The target is a bacterial HEPN domain-containing protein, with the sequence: MDKNKIALSSLALDLKRVALGYFRGSNSMAERFFEEALRRKKEIDSRKVKPYIRNLLSNFEKIMFDHDQKKQAEDALMYSTLFQNASLAKK

The starting binder is an antibody Fv, with the sequence: VH: QVQLVQSGAEVKKPGASVKVSCKAFGYTSDVATIHWVRQAPGQGLEWVGWILLLTGTTRYAQKFQGRVTMTRDTSISTAYMELSRLRSDDTAVYYCARAPTVLEPRILAYWGQGTMVTVSS VL: DIQMTQSPSSVSASVGDRVTIACQASQSISSNLNWYQQRPGKAPQLLIYKASTLHSGVPSRFSGSGSGTDFTLTINSLQPEDFATYYCQQTYSGSTTFGGGTKLEIK

Structure prediction before any mutation:
Amino acid sequence: MDKNKIALSSLALDLKRVALGYFRGSNSMAERFFEEALRRKKEIDSRKVKPYIRNLLSNFEKIMFDHDQKKQAEDALMYSTLFQNASLAKK
Amino acid sequence: QVQLVQSGAEVKKPGASVKVSCKAFGYTSDVATIHWVRQAPGQGLEWVGWILLLTGTTRYAQKFQGRVTMTRDTSISTAYMELSRLRSDDTAVYYCARAPTVLEPRILAYWGQGTMVTVSS
Amino acid sequence: DIQMTQSPSSVSASVGDRVTIACQASQSISSNLNWYQQRPGKAPQLLIYKASTLHSGVPSRFSGSGSGTDFTLTINSLQPEDFATYYCQQTYSGSTTFGGGTKLEIK
């Protein structure tokens, strides 16, 4: 079992739940799962992932500073898809 | 209840550096964003920058770029701001402030008591 | 940078008065605006975030309104503890900025 693949899959789910939290009108859900996403990022050894994944990991934090919740939800879904694809790359 | 306690007053000469600390007490999260805001005597609030405690990511106001460094030690729940090449117009009270939630990192709900930094020859 | 202009720079009022303080942004910031109160010799305290949401524990006599470029803070029945300086803060850009402040003085 690849620890980085599991962590990327968990990160993808966390970010999907951020967007779902906003769609359901639950800011607390969105906030909880974004905190979890940041903690999952710490579990990933950036030296052992492809460069494009390293860039994704460094860039998704910028969601914190999006102008509004609609943009935050849209970006969370985008990164969720990208991390999910990365987690499945060698199936 | 979160409480932010800052280091004591500093008197410095022009050209020196100062390092101010901000320690969080009470329940804290390692994902908090800590801001530094200063206020010169009789003047308004001026944002200096922020640091995300979890990752160490920083952003500085353009005015301070190249002179300010923000760091943290998460093991003791402490953020630091160091300002170098001090000059007399850096005389101010320096506050730390914390956002309560990760997705609203610019809402400054908790403030330290302030640290007076005086720069004089 | 987004510039925040507060008006008036000072206002005199009596206990029981209704006071309105304005803040104008140099560009649209949607509702990304906070209000702070600073009493003499004290750190600022959050009053209102996202233009109109009262922070926990803030008395209901405080209210905020506006979006885009024009924002107001209203105090409905001034109390002695409300004589302070008030600051707005834009949270739209990655580099947040404060208004110049409005000092509310006892008449």
């Amino acid at each position: 079992m690849d620890k980085n693949k599991i962590a990327l899959s968990s990160l993808a789910l966390d970010l999907k739940r951020v967007a779902l939290g906003y769609f359901r009108g639950s800011n607390s859900m969105a906030e909880r799962f974004f905190e979890e996403a940041l903690r999952r990022k710490k579990e990933i050894d950036s030296r052992k992932v492809k460069p494009y994944i390293r860039n994704l990991l460094s860039n998704f934090e910028k969601i914190m500073f999006d102008h509004d919740q609609k943009k935050q939800a849209e970006d969370a879904l985008m990164y969720s898809t990208l991390f999910q694809n990365a987690s499945l790359a060698k199936k | 209840q979160v409480q932010l306690v800052q280091s004591g007053a500093e008197v410095k000469k022009p050209g020196a550096s100062v390092k101010v600390s901000c320690k969080a007490f009470g329940y804290t999260s390692d994902v908090a964003t800590i801001h530094w805001v200063r206020q010169a005597p009789g003047q308004g609030l001026e944002w200096v920058g922020w640091i995300l405690l979890l990752t160490g990511t920083t952003r500085y106001a353009q005015k301070f770029q190249g002179r300010v460094t923000m760091t943290r030690d998460t093991s003791i729940s402490t953020a630091y701001m160091e300002l170098s090449r001090l000059r007399s117009d850096d005389t101010a009270v320096y506050y730390c402030a914390r956002a309560p939630t990760v997705l609203e990192p610019r809402i400054l709900a908790y403030w330290g008591q302030g640290t007076m930094v005086t720069v004089s020859s | 940078d987004i510039q925040m202009t507060q008006s008036p720079s000072s206002v005199s009022a009596s206990v029981g008065d209704r006071v309105t303080i304005a803040c104008q942004a140099s560009q649209s910031i949607s509702s990304n605006l906070n209000w702070y109160q600073q009493r003499p010799g004290k750190a600022p305290q959050l009053l209102i975030y996202k233009a109109s949401t009262l922070h926990s524990g803030v008395p209901s006599r405080f209210s905020g309104s506006g979006s885009g470029t024009d924002f107001t803070l209203t105090i409905n029945s001034l109390q002695p503890e409300d004589f302070a300086t008030y600051y707005c803060q834009q949270t739209y850009s990655g580099s947040t900025t404060f208004g110049g402040g409005t000092k509310l003085e006892i008449k």

The site is largely helical. Target F34, L38, M64 and F65 offer hydrophobic surface, accompanied by the charged E31, E35, R39 and K42 and a loop bearing H67. The heavy chain supplies most of the starting contacts, while the light chain meets target H67. Binder residues are labelled heavy or light, and numbering runs sequentially along each chain, without an antibody scheme. All structures and binding outcomes here are computed, so experiments might show something different.

## Round 1: heavy P105Y

Heavy P105 in CDR-H3 rests against target M64 and F65. Predicted affinity after P105Y stands below that of the starting design, which remains the current lead. Tyrosine keeps both partners, but hydrogen bonds from heavy L103 to target Q72 and from light N32 to target H67 disappear. The larger ring, or the loss of proline's rigidity, may displace neighbouring residues.

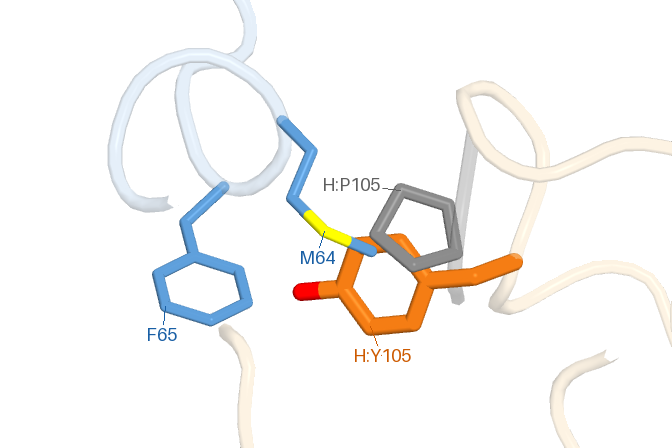
Heavy P105Y beside target M64 and F65, with the old side chain in gray, the new one in orange and target residues in blue. These views use one predicted model apiece and draw its polar contacts as dashes; the text counts only contacts that most of the models share.

## Round 2: heavy P100L

Heavy P100, early in CDR-H3, has no persistent contact with the target. For the binder carrying P100L, the modelled association is favored over the current lead, and the substitution is kept. Leucine also stays off the target, although heavy T28 now meets target E35. The benefit is presumably indirect, perhaps arising from a change in loop shape.

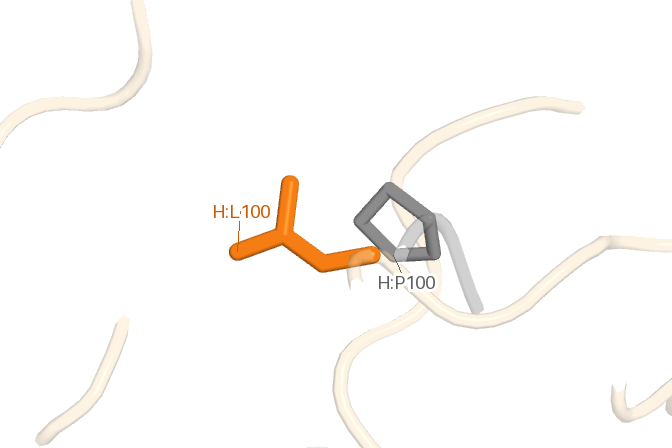
Heavy P100L, with no target residue near enough to be drawn.

## Round 3: heavy V102P/light Y92H

Heavy V102 in CDR-H3 lies against target F34 and E35, and light Y92 in CDR-L3 against target H67. After V102P/Y92H, the binder is expected to lose affinity relative to the current lead, and both are discarded. Proline retains valine's partners, while histidine exchanges packing against target H67 for a backbone hydrogen bond. Either a constrained loop or the lost packing could be responsible.

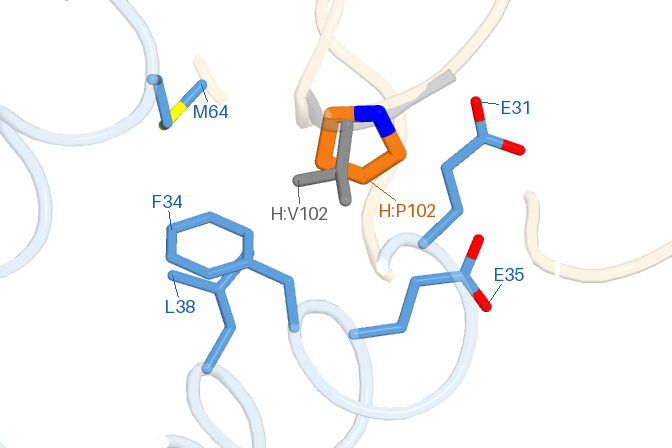
Heavy V102P with target E31, F34, E35, L38 and M64.

## Round 4: heavy R106P

Heavy R106 in CDR-H3 leans on target F65 and hydrogen-bonds to its backbone. With R106P, the binder is predicted to grip the target about as well, so the current lead stands. The pose shifts, and proline meets target H67. CDR-H2 gains contacts with target L38, R39 and M64, while heavy T28 and V102 leave target E35 and heavy P105 leaves target M64. These changes plausibly offset one another.

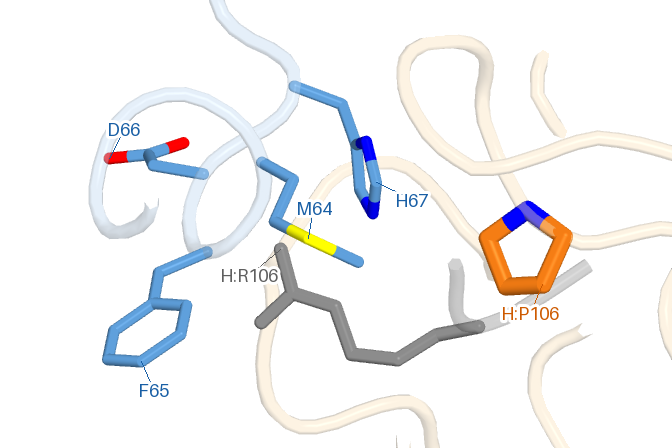
Heavy R106P with target M64, F65, D66 and H67.

## Round 5: heavy T28R/V102Y

Heavy T28 in CDR-H1 touches target E35, and heavy V102 touches target F34 and E35. Swapped into the current lead, T28R/V102Y impairs computed binding and is dropped. Arginine forms a salt bridge with target E35 but approaches the like-charged target R39, whose bridge to heavy D30 is lost. Tyrosine reaches target L38 and makes a backbone hydrogen bond to target E31, but leaves F34. Repulsion and excess bulk are both possible causes.

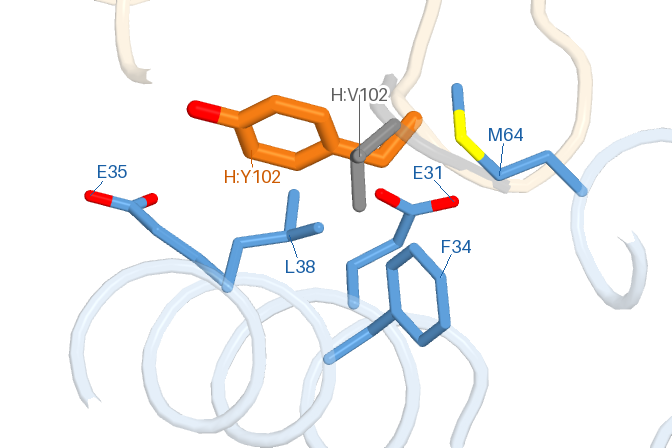
Heavy V102Y with target E31, F34, E35, L38 and M64.

## Round 6: heavy L103F

Heavy L103 in CDR-H3 nestles among target Y22, A30, E31 and F34, with its backbone hydrogen-bonded to target Q72. Predicted affinity after L103F falls below that of the current lead, so leucine stays. Phenylalanine adds packing against target V18, M64 and Q72, but loses target Y22 and the hydrogen bond. This suggests that fit matters more here than additional hydrophobic surface.

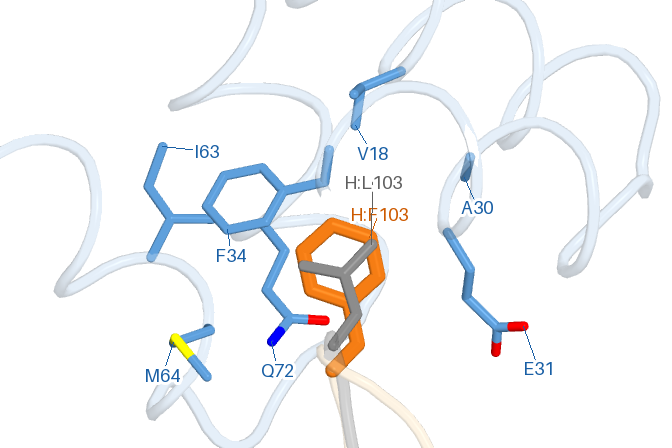
Heavy L103F among target V18, A30, E31, F34, I63, M64 and Q72.

## Round 7: heavy V31Y

Heavy V31 in CDR-H1 sits against target E35 and L38. For the binder carrying V31Y, the modelled association is strongly disfavored relative to the current lead, and valine is retained. Tyrosine keeps those contacts and also touches and hydrogen-bonds to target R39. However, heavy D30 loses its salt bridge to that arginine, and heavy T28 leaves target E35. The ring probably crowds out a more valuable charge pair.

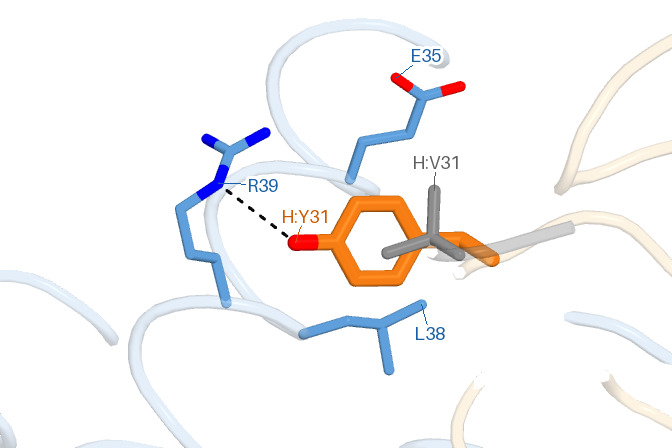
Heavy V31Y with target E35, L38 and R39.

## Round 8: heavy R106F

Heavy R106 engages target F65 through both packing and a hydrogen bond. After R106F, the binder is expected to show a loss in affinity, leaving the current lead unchanged. Phenylalanine still contacts target F65, but its side chain cannot donate the bond. Since proline also forfeits that bond without a net penalty, the cost may lie in accommodating a rigid ring with no compensating contacts.

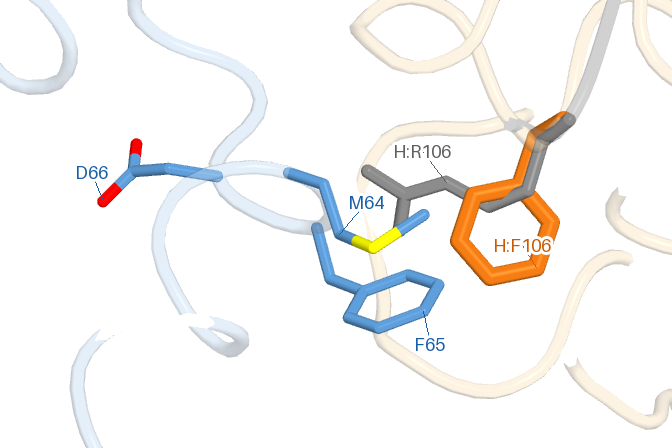
Heavy R106F with target M64, F65 and D66.

## Round 9: heavy E104M

Heavy E104 in CDR-H3 only grazes target Q69. With E104M, the binder is predicted to grip the target better and becomes the current lead. Methionine makes marginal contact with target E31, and the adjacent heavy L103 gains packing against target Q72. Removing a negative charge near target E31 may ease repulsion or reduce the cost of shedding water, letting the loop settle.

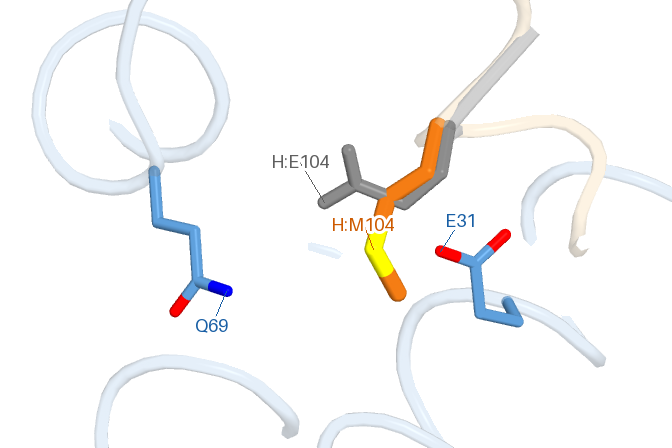
Heavy E104M with target E31 and Q69.

## Round 10: heavy L52D

Heavy L52 in CDR-H2 makes a hydrophobic contact with target M64. Introduced into the current lead, L52D severely impairs predicted binding and is rejected. The complex cannot be modelled reliably, so the new contacts are unknown. A likely difficulty is placing a carboxylate against methionine, which offers it no countercharge.

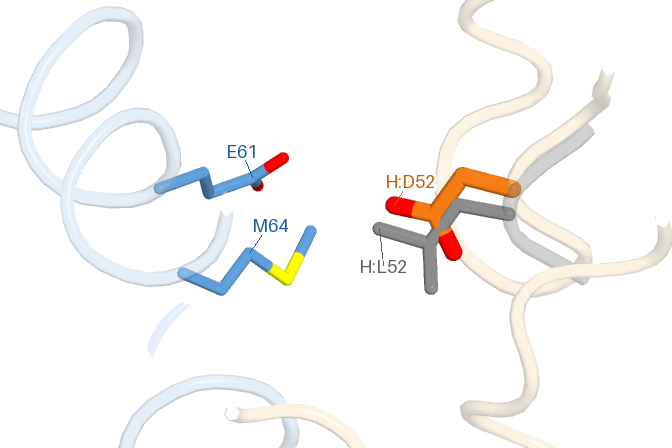
Heavy L52D with target E61 and M64.

## Round 11: heavy T101G/light T91G

Heavy T101 in CDR-H3 touches and hydrogen-bonds to target E31, whereas light T91 in CDR-L3 has no lasting target contact. Computed affinity after T101G/T91G stands above that of the current lead, and both are carried forward. Heavy G101 only brushes target E31, light G91 stays out of contact, and heavy V102 trades target M64 for L38. Glycine may give the loops room to adjust, but neither substitution can be credited alone.

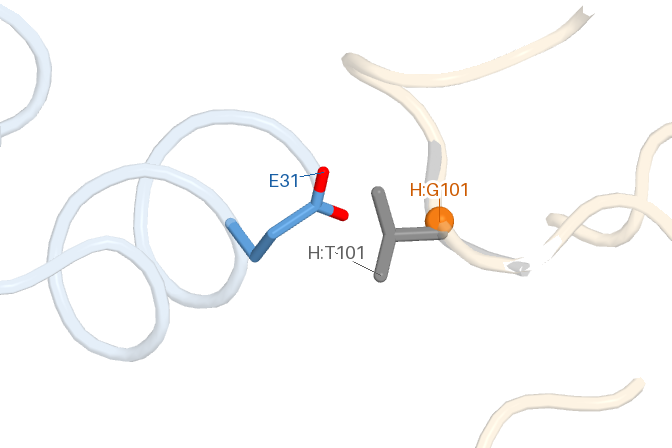
Heavy T101G with target E31.

## Round 12: heavy R106K

Heavy R106 still lies against target F65 and bonds to its backbone. For the binder carrying R106K, the predicted association is on par with the current lead, which keeps arginine. Lysine preserves the charge but scarcely reaches target F65, again suggesting that the hydrogen bond is dispensable.

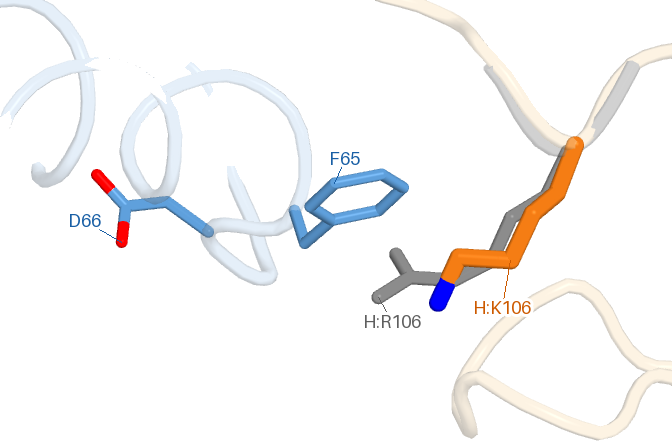
Heavy R106K with target F65 and D66.

## Round 13: heavy G101T/R106P

Heavy G101 lightly contacts target E31, and heavy R106 holds target F65. After G101T/R106P, the binder is expected to show a large loss in affinity, and the current lead stands. Threonine again packs against target E31, while proline finds no stable partner. CDR-H2 gains contacts, but heavy T28, V102 and P105 lose target E35, L38 and M64, respectively. R106P is neutral in round 4, where threonine is also present, so its effect may depend on the intervening heavy E104M and light T91G. The contribution of G101T remains unresolved.

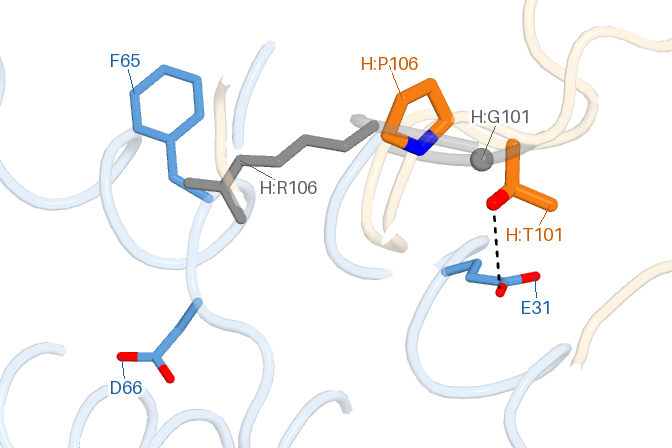
Heavy G101T/R106P with target E31, F65 and D66.

## Round 14: heavy D30L/V102D

Heavy D30 in CDR-H1 forms the salt bridge with target R39. Heavy V102 contacts target F34, E35 and L38, and its backbone bonds to target E31. With D30L/V102D, the binder is predicted to grip the target far worse, and the pair is discarded. No dependable bound structure emerges. Removing the charge pair and bringing an acid to a partly hydrophobic, partly acidic surface could each contribute.

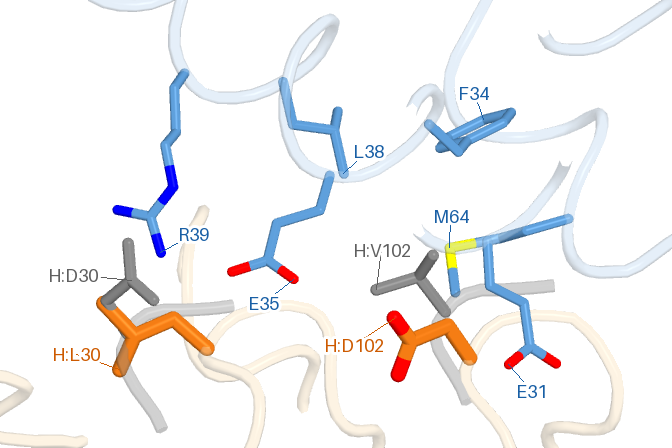
Heavy D30L/V102D with target E31, F34, E35, L38, R39 and M64.

## Round 15: light N32L

Light N32 in CDR-L1 has only glancing contact with target H67 at this stage. Swapped into the current lead, N32L leaves modelled binding essentially unaltered and is not adopted. Leucine does settle against the histidine, but this contact apparently adds little.

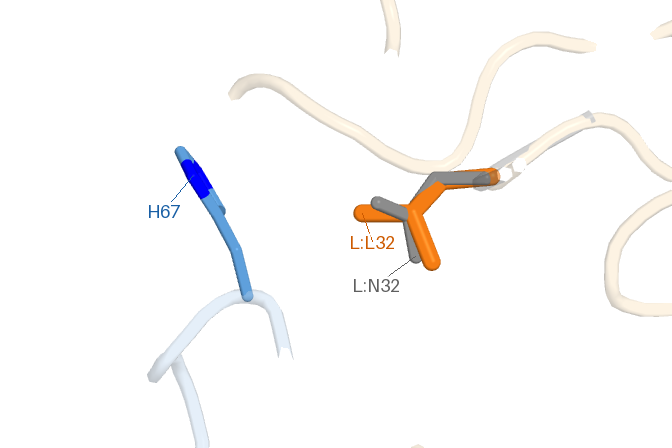
Light N32L with target H67.

## Round 16: light Y92F

Light Y92 rests on target H67 and hydrogen-bonds to it through the binder's backbone. Predicted affinity after Y92F stands level with that of the current lead, so tyrosine remains. Phenylalanine keeps the packing without the bond, suggesting that neither this bond nor the tyrosine hydroxyl matters much.

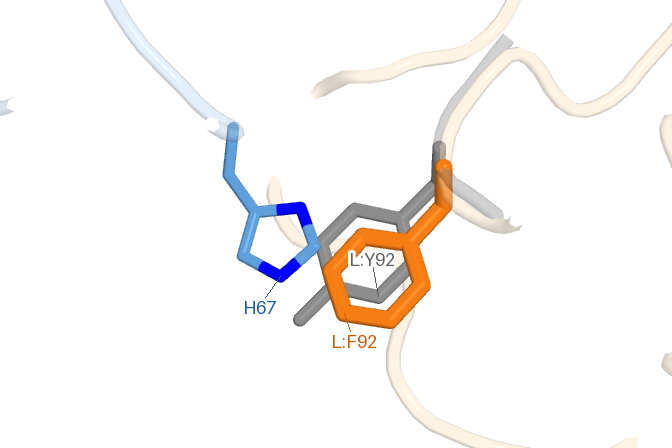
Light Y92F with target H67.

## The final design

The best design is that of round 11, carrying heavy P100L/T101G/E104M and light T91G. Its predicted binding is far better than that of the starting design, and its interface is modelled with confidence.

Its sequence is: VH: QVQLVQSGAEVKKPGASVKVSCKAFGYTSDVATIHWVRQAPGQGLEWVGWILLLTGTTRYAQKFQGRVTMTRDTSISTAYMELSRLRSDDTAVYYCARALGVLMPRILAYWGQGTMVTVSS VL: DIQMTQSPSSVSASVGDRVTIACQASQSISSNLNWYQQRPGKAPQLLIYKASTLHSGVPSRFSGSGSGTDFTLTINSLQPEDFATYYCQQGYSGSTTFGGGTKLEIK

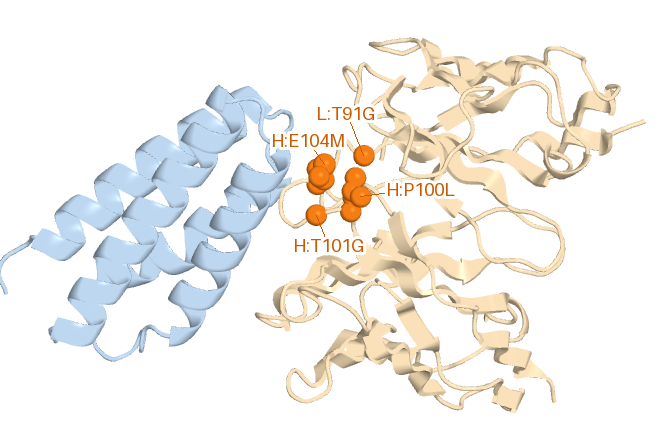
The whole final complex, with the target in pale blue, the binder in pale orange and side chains that differ from the start as orange spheres.

## What the target asks of a binder

The predictions favor a compact hydrophobic core in CDR-H3: heavy V102 against target F34 and L38, heavy L103 beside target Y22 and F34, and heavy P105 on target M64 and F65. Around it, they favor a nonpolar residue at heavy 52 and a small one at heavy 31, which appears to leave heavy D30 free to pair with target R39. Heavy W50 and L54 add further packing, although neither is varied.

The predicted gains come from positions with little or modest target contact: leucine at heavy 100, methionine in place of glutamate at heavy 104, and glycines at heavy 101 and light 91 taken together. There is some latitude elsewhere, with arginine or lysine serving at heavy 106, asparagine or leucine at light 32, and tyrosine or phenylalanine at light 92.

The predictions disfavor the aromatic replacements tried at heavy 31, 103, 105 and 106, aspartate at heavy 52, and proline at heavy 106 when combined with G101T. Every replacement of heavy V102 also fares worse, though always alongside another substitution. Overall, they favor preserving the close-fitting core and the salt bridge to target R39 over enlarging side chains to reach additional contacts.